Scientist: The target is sporulation protein YabP from an Oscillospiraceae bacterium: MNIQSERQIHEIHVGMRKEMSITGVSEVISFDETSVSLKSLCGEMTIEGNDLKLGVLDIDKGVVTLSGRIDTIYYSTETTEEKRGFFSKLFR

The starting nanobody, numbered sequentially like the target, is: QVQLVESGGGLVQVGGSLRLSCVVSGSVSNLLLIGWYRQAPGKRREMVADIFFNDRTNYAGSVKGRFTISRDNAKKTSYLQMNNVKPEDTGVYYCRLYYLGSYWGQGTQVTVSS

Predicted structure:
């Protein structure tokens, strides 16, 4: 595979917890006023908050921006099957 | 309020050089992605080059090796250095900024003459 051409980079910038820009985005999975879920080069991530609005959405450039009150930013991590299975049995 | 003002367009001879500037004003804390597009009469607007805040650049194949995009974050300015220009480079050149929205300048005319 030829990988000498270009590299995309995944970065997040957050301003005053009310403005956010994200690069290296391959897909926006879902969006509403309280939650944005997307796929990035570094995994799936979720932004939670209030009054969230998408500004720029350009998948060809891998760019997403949003505004609103930003409360939580996290990436989904795969847990080991043992750990995930254990917690599922406890809480269900 | 975000404004983009292009300058530096004009008449240039085939094989010559020209430098375009795009000044961004207003409440902008970060030039996430700024780029140059062009539109010739009767054609669609096409990407020429862009540059991310981390200085990663992309170029249209038709200008690679001849044009160079750069930026100066302190001045909130992007530059497009156009070298070895060709007749097909004629058109209106627009800068575009991605910040919280997508913003366009009003354009500057570049005319390549023989």
């Amino acid at each position: 595979m030829n990988i000498q051409s270009e590299r995309q980079i995944h970065e997040i910038h957050v301003g005053m917890r009310k403005e956010m820009s994200i690069t290296g985005v391959s897909e926006v999975i879902s969006f509403d006023e309280t939650s944005v879920s997307l796929k990035s080069l570094c995994g799936e991530m979720t932004i939670e908050g209030n009054d969230l609005k998408l500004g720029v959405l350009d998948i060809d450039k891998g760019v997403v921006t949003l505004s609103g009150r930003i409360d939580t930013i996290y990436y989904s991590t795969e847990t080991t099957e043992e750990k995930r299975g254990f917690f599922s049995k406890l809480f269900r | 309020q975000v404004q983009l003002v292009e300058s530096g367009g004009g008449l240039v001879q085939v094989g010559g050089s020209l430098r375009l500037s795009c000044v961004v004003s207003g409440s902008v804390s970060n030039l996430l992605l700024i780029g140059w597009y062009r539109q010739a009469p009767g054609k669609r607007r096409e990407m020429v080059a862009d540059i991310f805040f981390n200085d990663r650049t992309n170029y249209a194949g038709s200008v690679k090796g001849r044009f160079t995009i750069s930026r100066d974050n302190a001045k909130k300015t992007s530059y497009l250095q156009m070298n070895n220009v060709k007749p097909e480079d004629t058109g209106v050149y627009y800068c575009r900024l991605y910040y919280l929205g997508s913003y366009w300048g009003q354009g500057t005319q570049v005319t390549v003459s023989s």

Colleague: All the structures and outcomes here are computed predictions, untested by experiment.

Scientist: What do F53A and R56G in the binder's CDR2 do?

Colleague: Together they are predicted to impair binding. In the parent sequence, F53 rests against target H13, while R56 touches target Q8 and hydrogen-bonds to the R7 backbone. Trimming both side chains probably sacrifices those contacts, though the mutant cannot be placed reliably.

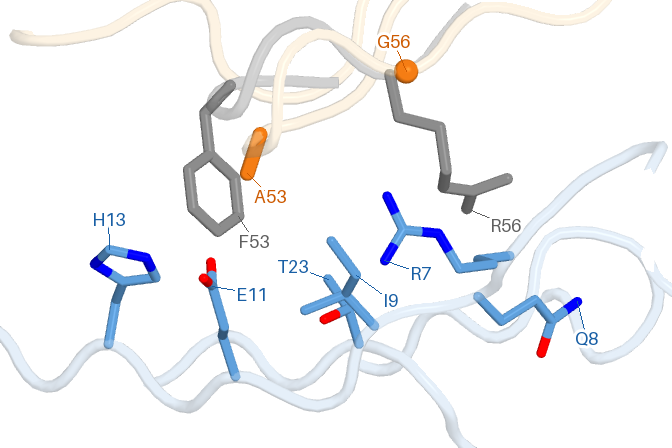
F53A and R56G overlaid on the parent pose near target R7, Q8 and H13, with old side chains gray, new ones orange and target residues blue. Dashes in these pictures mark polar contacts in a single prediction; the description keeps to bonds found in a majority of the models.

Scientist: What about N54W in CDR2 with S102F in CDR3?

Colleague: The calculation disfavors them. N54 only grazes target I9 and E11, and S102 grazes target V56. Large rings may not fit there, but no dependable pose shows this.

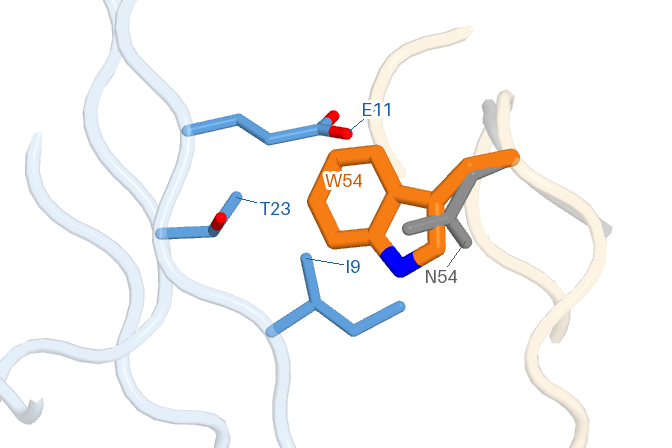
N54W overlaid on the parent pose near target I9, E11 and T23.

Scientist: And R56D with L100Y?

Colleague: This mutant is predicted to bind worse, and its placement is uncertain. Aspartate reverses the charge beside target R7 and Q8. In CDR3, L100 lies against target E19 and makes a backbone hydrogen bond to T65, which a bulkier tyrosine could disturb.

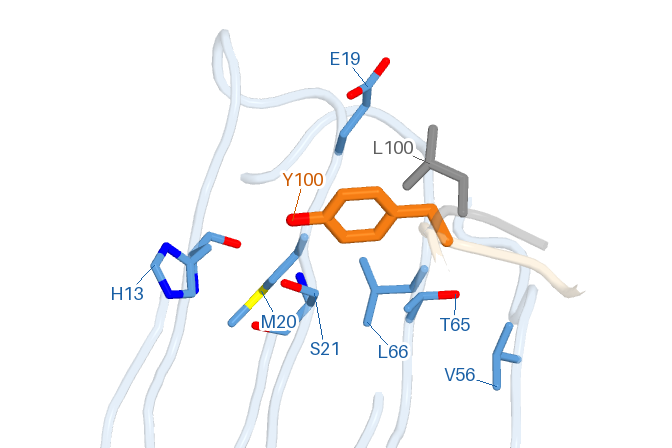
L100Y overlaid on the parent pose near target E19, V56 and T65.

Scientist: How do N30S and L33A in CDR1 fare?

Colleague: They are predicted to be harmful. N30 has no consistent partner, whereas L33 leans on target K61. Alanine may leave that lysine less covered, though the mutant's pose is unclear.

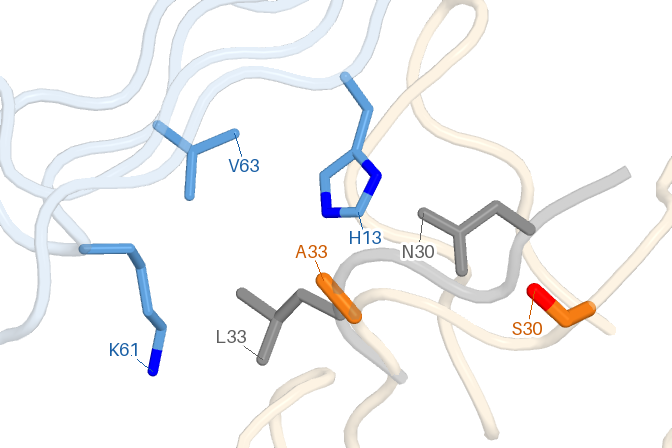
N30S and L33A overlaid on the parent pose near target H13, K61 and V63.

Scientist: What happens with F52S and Y99S?

Colleague: Predicted binding is worse, with no reliable pose. F52 in CDR2 covers target T23 and V63, and Y99 in CDR3 hydrogen-bonds to target E19. Small serines could lose either interaction, and this pair cannot tell us which matters.

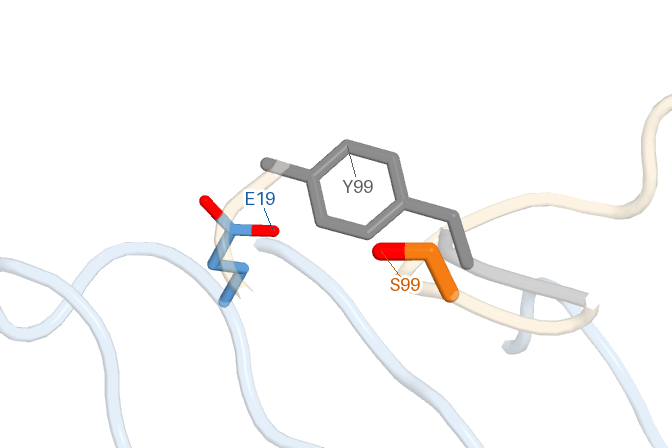
Y99S beside target E19.

Scientist: And F53L with Y99S?

Colleague: That pair is predicted to improve binding greatly, and both changes enter the parent sequence. L53 only brushes target H13, where phenylalanine packed. S99 trades the bond to target E19 for a backbone hydrogen bond to T65, and binder L100 gains packing against target T65, L66 and S67. A smaller residue may let CDR3 settle against that strand, but neither change can be credited alone.

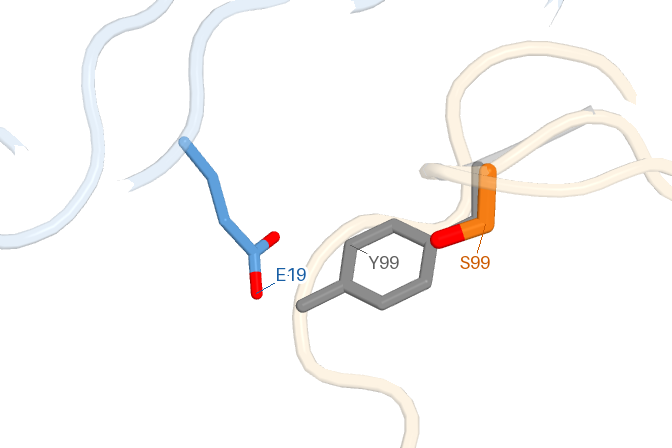
Y99S near target E19.

Scientist: What do Y59T and G101Y do?

Colleague: The calculation favors them, so both are carried forward. In CDR3, Y101 lays a ring against target G55, where glycine only skimmed V56. In CDR2, position 59 swaps a faint contact with target I3 for one with Q4. Since G55 has no side chain, its exposed backbone may suit a flat ring, offsetting the loss of binder S99's backbone bond.

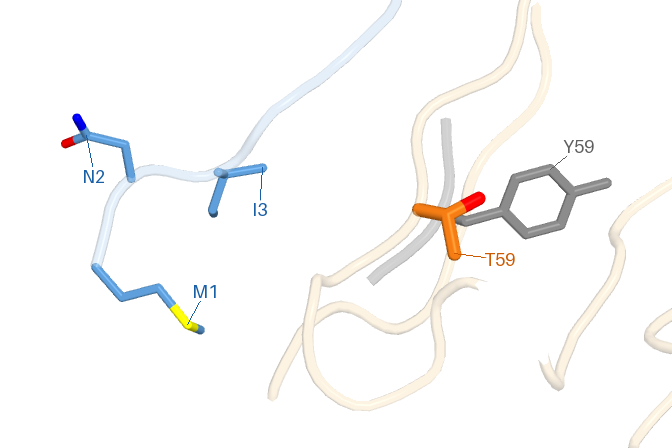
Y59T near target M1, N2 and I3.

Scientist: How about F52S with N58K, both in CDR2?

Colleague: They are strongly disfavored by the calculation, which finds no trustworthy pose. N58 packs against target S5 and hydrogen-bonds to it, a fit lysine may not reproduce. Both mutants carrying F52S fare worse, suggesting that the ring over target T23 and V63 matters.

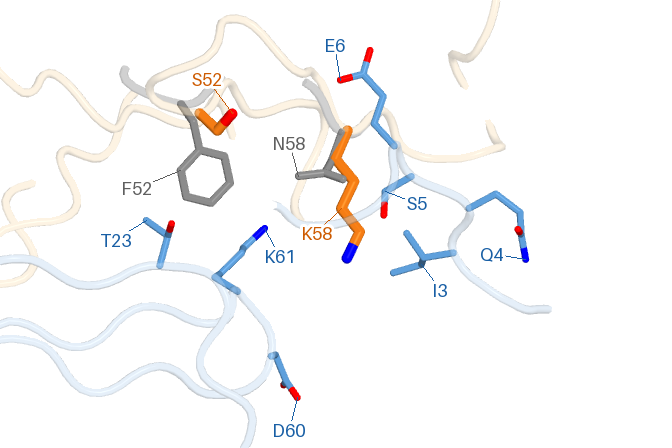
F52S and N58K overlaid on the parent pose near target S5 and T23.

Scientist: And S29D with N58H?

Colleague: These are predicted to impair binding. S29 in CDR1 hydrogen-bonds to target E19, while aspartate finds no steady partner, perhaps because like charges repel. H58 loses the hold on target S5 and merely grazes Q4 and E6. Binder R56 and Y98 also lose packing against target E6 and V63, respectively.

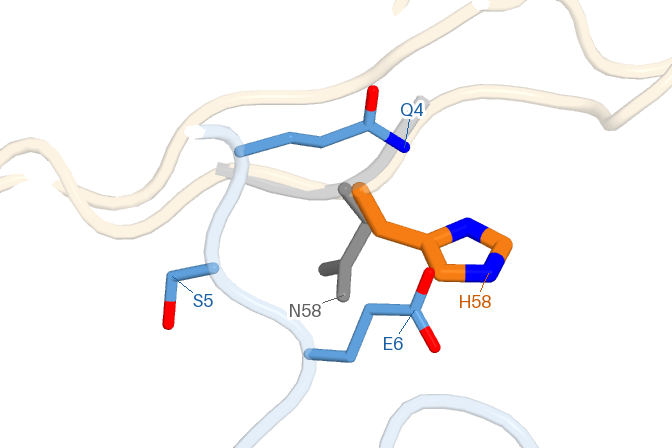
N58H near target Q4, S5 and E6.

Scientist: What about Y98Q and S99G in CDR3?

Colleague: The mutant is predicted to bind far worse. Y98 nestles among target V56, D58, K61 and V63 and hydrogen-bonds to D58, while S99 only skims target V56 and T65. The new pose is uncertain, but glutamine probably cannot replace the ring's broad surface, and glycine may loosen the loop.

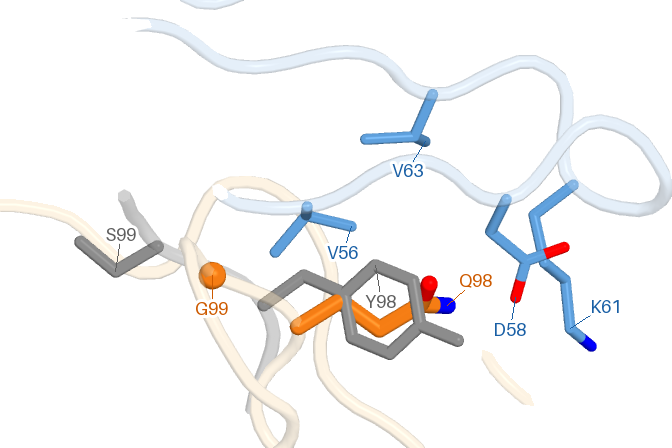
Y98Q and S99G overlaid on the parent pose near target V56, D58, K61 and V63.

Scientist: How do N30T and R56L compare?

Colleague: They are predicted to be harmless but no better, so the parent sequence stays. There, N30 hydrogen-bonds to target S21, and R56 stretches along target E6 through I9. T30 only brushes target H13 and S21, while L56 keeps the packing against R7 and Q8. A new contact between binder L32 and target T23 may compensate.

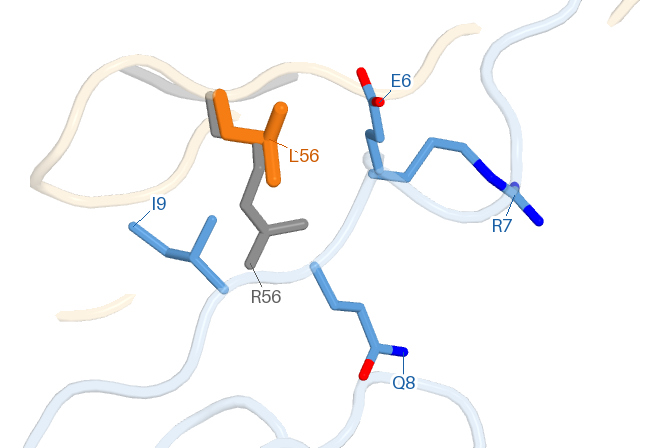
R56L beside target E6, R7, Q8 and I9.

Scientist: And T59L with L100N?

Colleague: This pair is predicted to be very harmful, leaving no clear pose. T59 hardly reaches target Q4, but L100 sits against target E19, T65, L66 and S67, with backbone hydrogen bonds to V56 and T65. Polar asparagine may fill that site poorly and unsettle the backbone pairing.

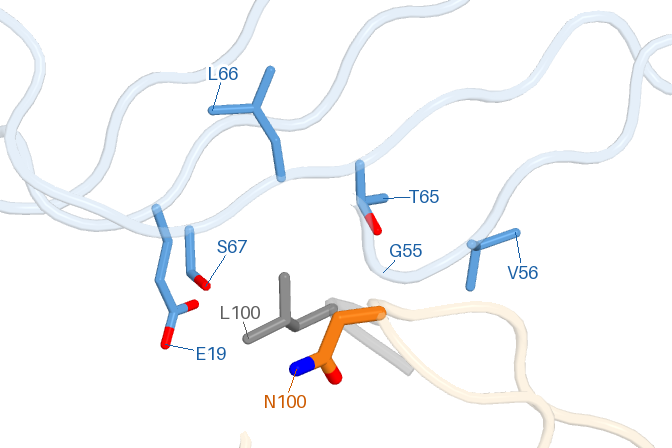
L100N overlaid on the parent pose near target E19, V56, T65, L66 and S67.

Scientist: What comes of L32F and Y98F?

Colleague: The calculation strongly disfavors them. L32 in CDR1 fits against target S21 and V63, where a ring could crowd, and F98 lacks the hydroxyl for bonding to target D58. Without a reliable pose, either explanation is tentative.

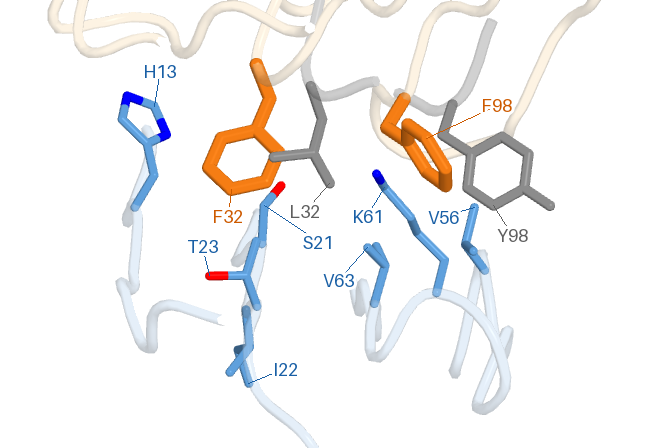
L32F and Y98F near target S21, V56, K61 and V63.

Scientist: And R56I with Y98S?

Colleague: They are predicted to impair binding severely, and the mutant has no convincing placement. Isoleucine may cover less of target E6 through I9, but leucine is tolerated there alongside N30T. Losing the Y98 ring beside target V56 and V63 therefore seems the likelier cause.

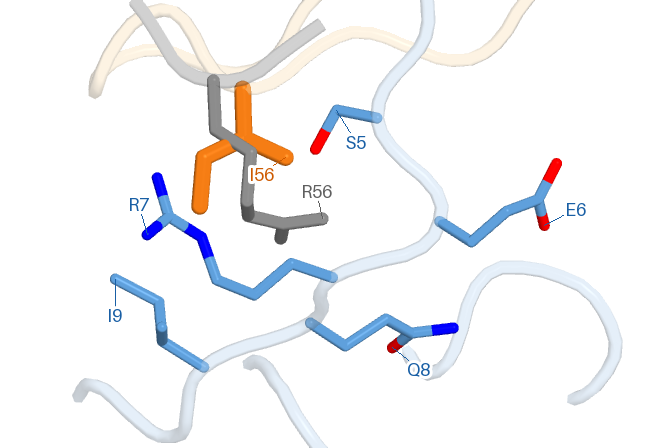
R56I near target E6, R7, Q8 and I9.

Scientist: What about L32F with L53V?

Colleague: This mutant is predicted to bind worse. F32 contacts target H13, S21 and T23 but leaves V63, while V53 still just grazes target H13. The pose shifts, giving binder R56 and R96 salt bridges to target E11 and D58. These apparently do not repay the losses: binder N30's bond to target S21, F52's packing against target V63, and R56's against target E6.

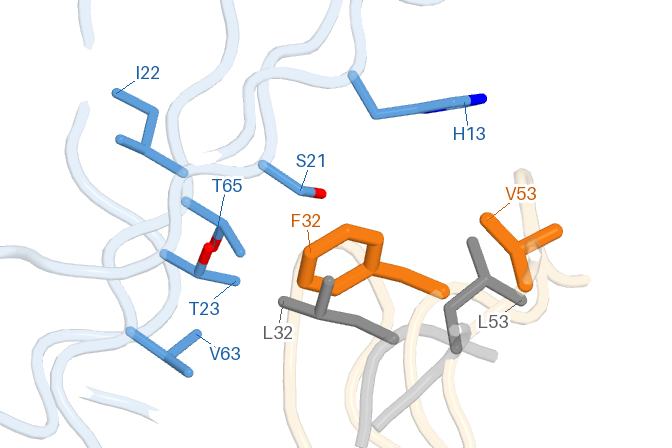
L32F and L53V near target H13, S21, T23 and V63.

Scientist: And N30Y with S99W?

Colleague: Predicted binding is much worse. Y30 keeps the hydrogen bond to target S21 and adds packing against H13, and W99 gains a backbone bond to target T65. However, binder L32 comes away from target V63, and binder L100 loses packing against target T65 and L66. The bulky newcomers may displace neighbors whose contacts matter more.

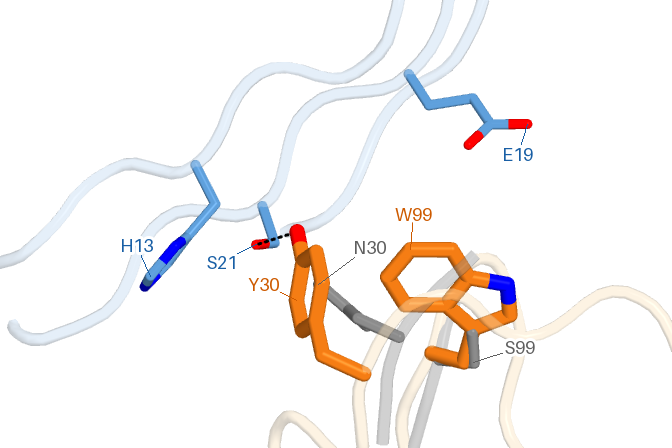
N30Y and S99W near target H13, E19 and S21.

Scientist: Which design is best overall?

Colleague: The one carrying F53L, Y59T, Y99S and G101Y, predicted to bind far better than the start through a confidently modelled interface: QVQLVESGGGLVQVGGSLRLSCVVSGSVSNLLLIGWYRQAPGKRREMVADIFLNDRTNTAGSVKGRFTISRDNAKKTSYLQMNNVKPEDTGVYYCRLYSLYSYWGQGTQVTVSS

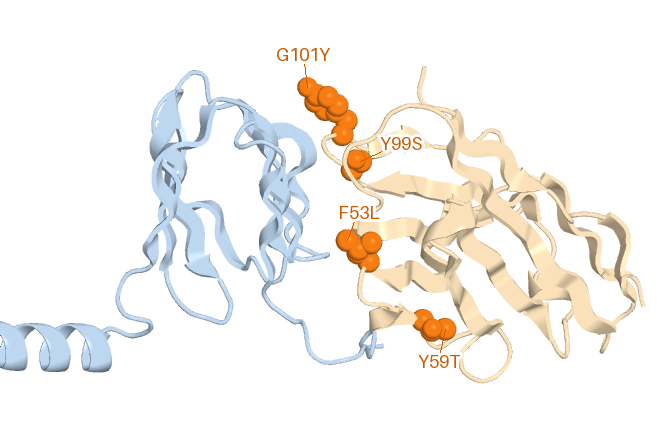
The final complex, with the target pale blue, the binder pale orange and the changed side chains as orange spheres.

Scientist: So what does this target want from a binder?

Colleague: The predictions favor a CDR3 lying close against the target's strands: tyrosine at 98 for packing and the bond to target D58, a small serine at 99, leucine at 100 against target T65 through S67, and a ring at 101 over target G55.

Elsewhere on the binder, they favor leucines at 32, 33 and 53, phenylalanine at 52, and D50 forming a salt bridge with target K61. Small polar residues S29, N30, N54 and N58 supply hydrogen bonds to target E19, S21, E11 and S5, respectively, while arginine or leucine at 56 covers the target's N-terminal loop.

Because the changes come in pairs, individual preferences remain inferences. Still, the predictions argue against removing the rings at binder positions 52 and 98, making 100 polar, placing an acid at 29, or crowding 30, 32 and 99 with large aromatics.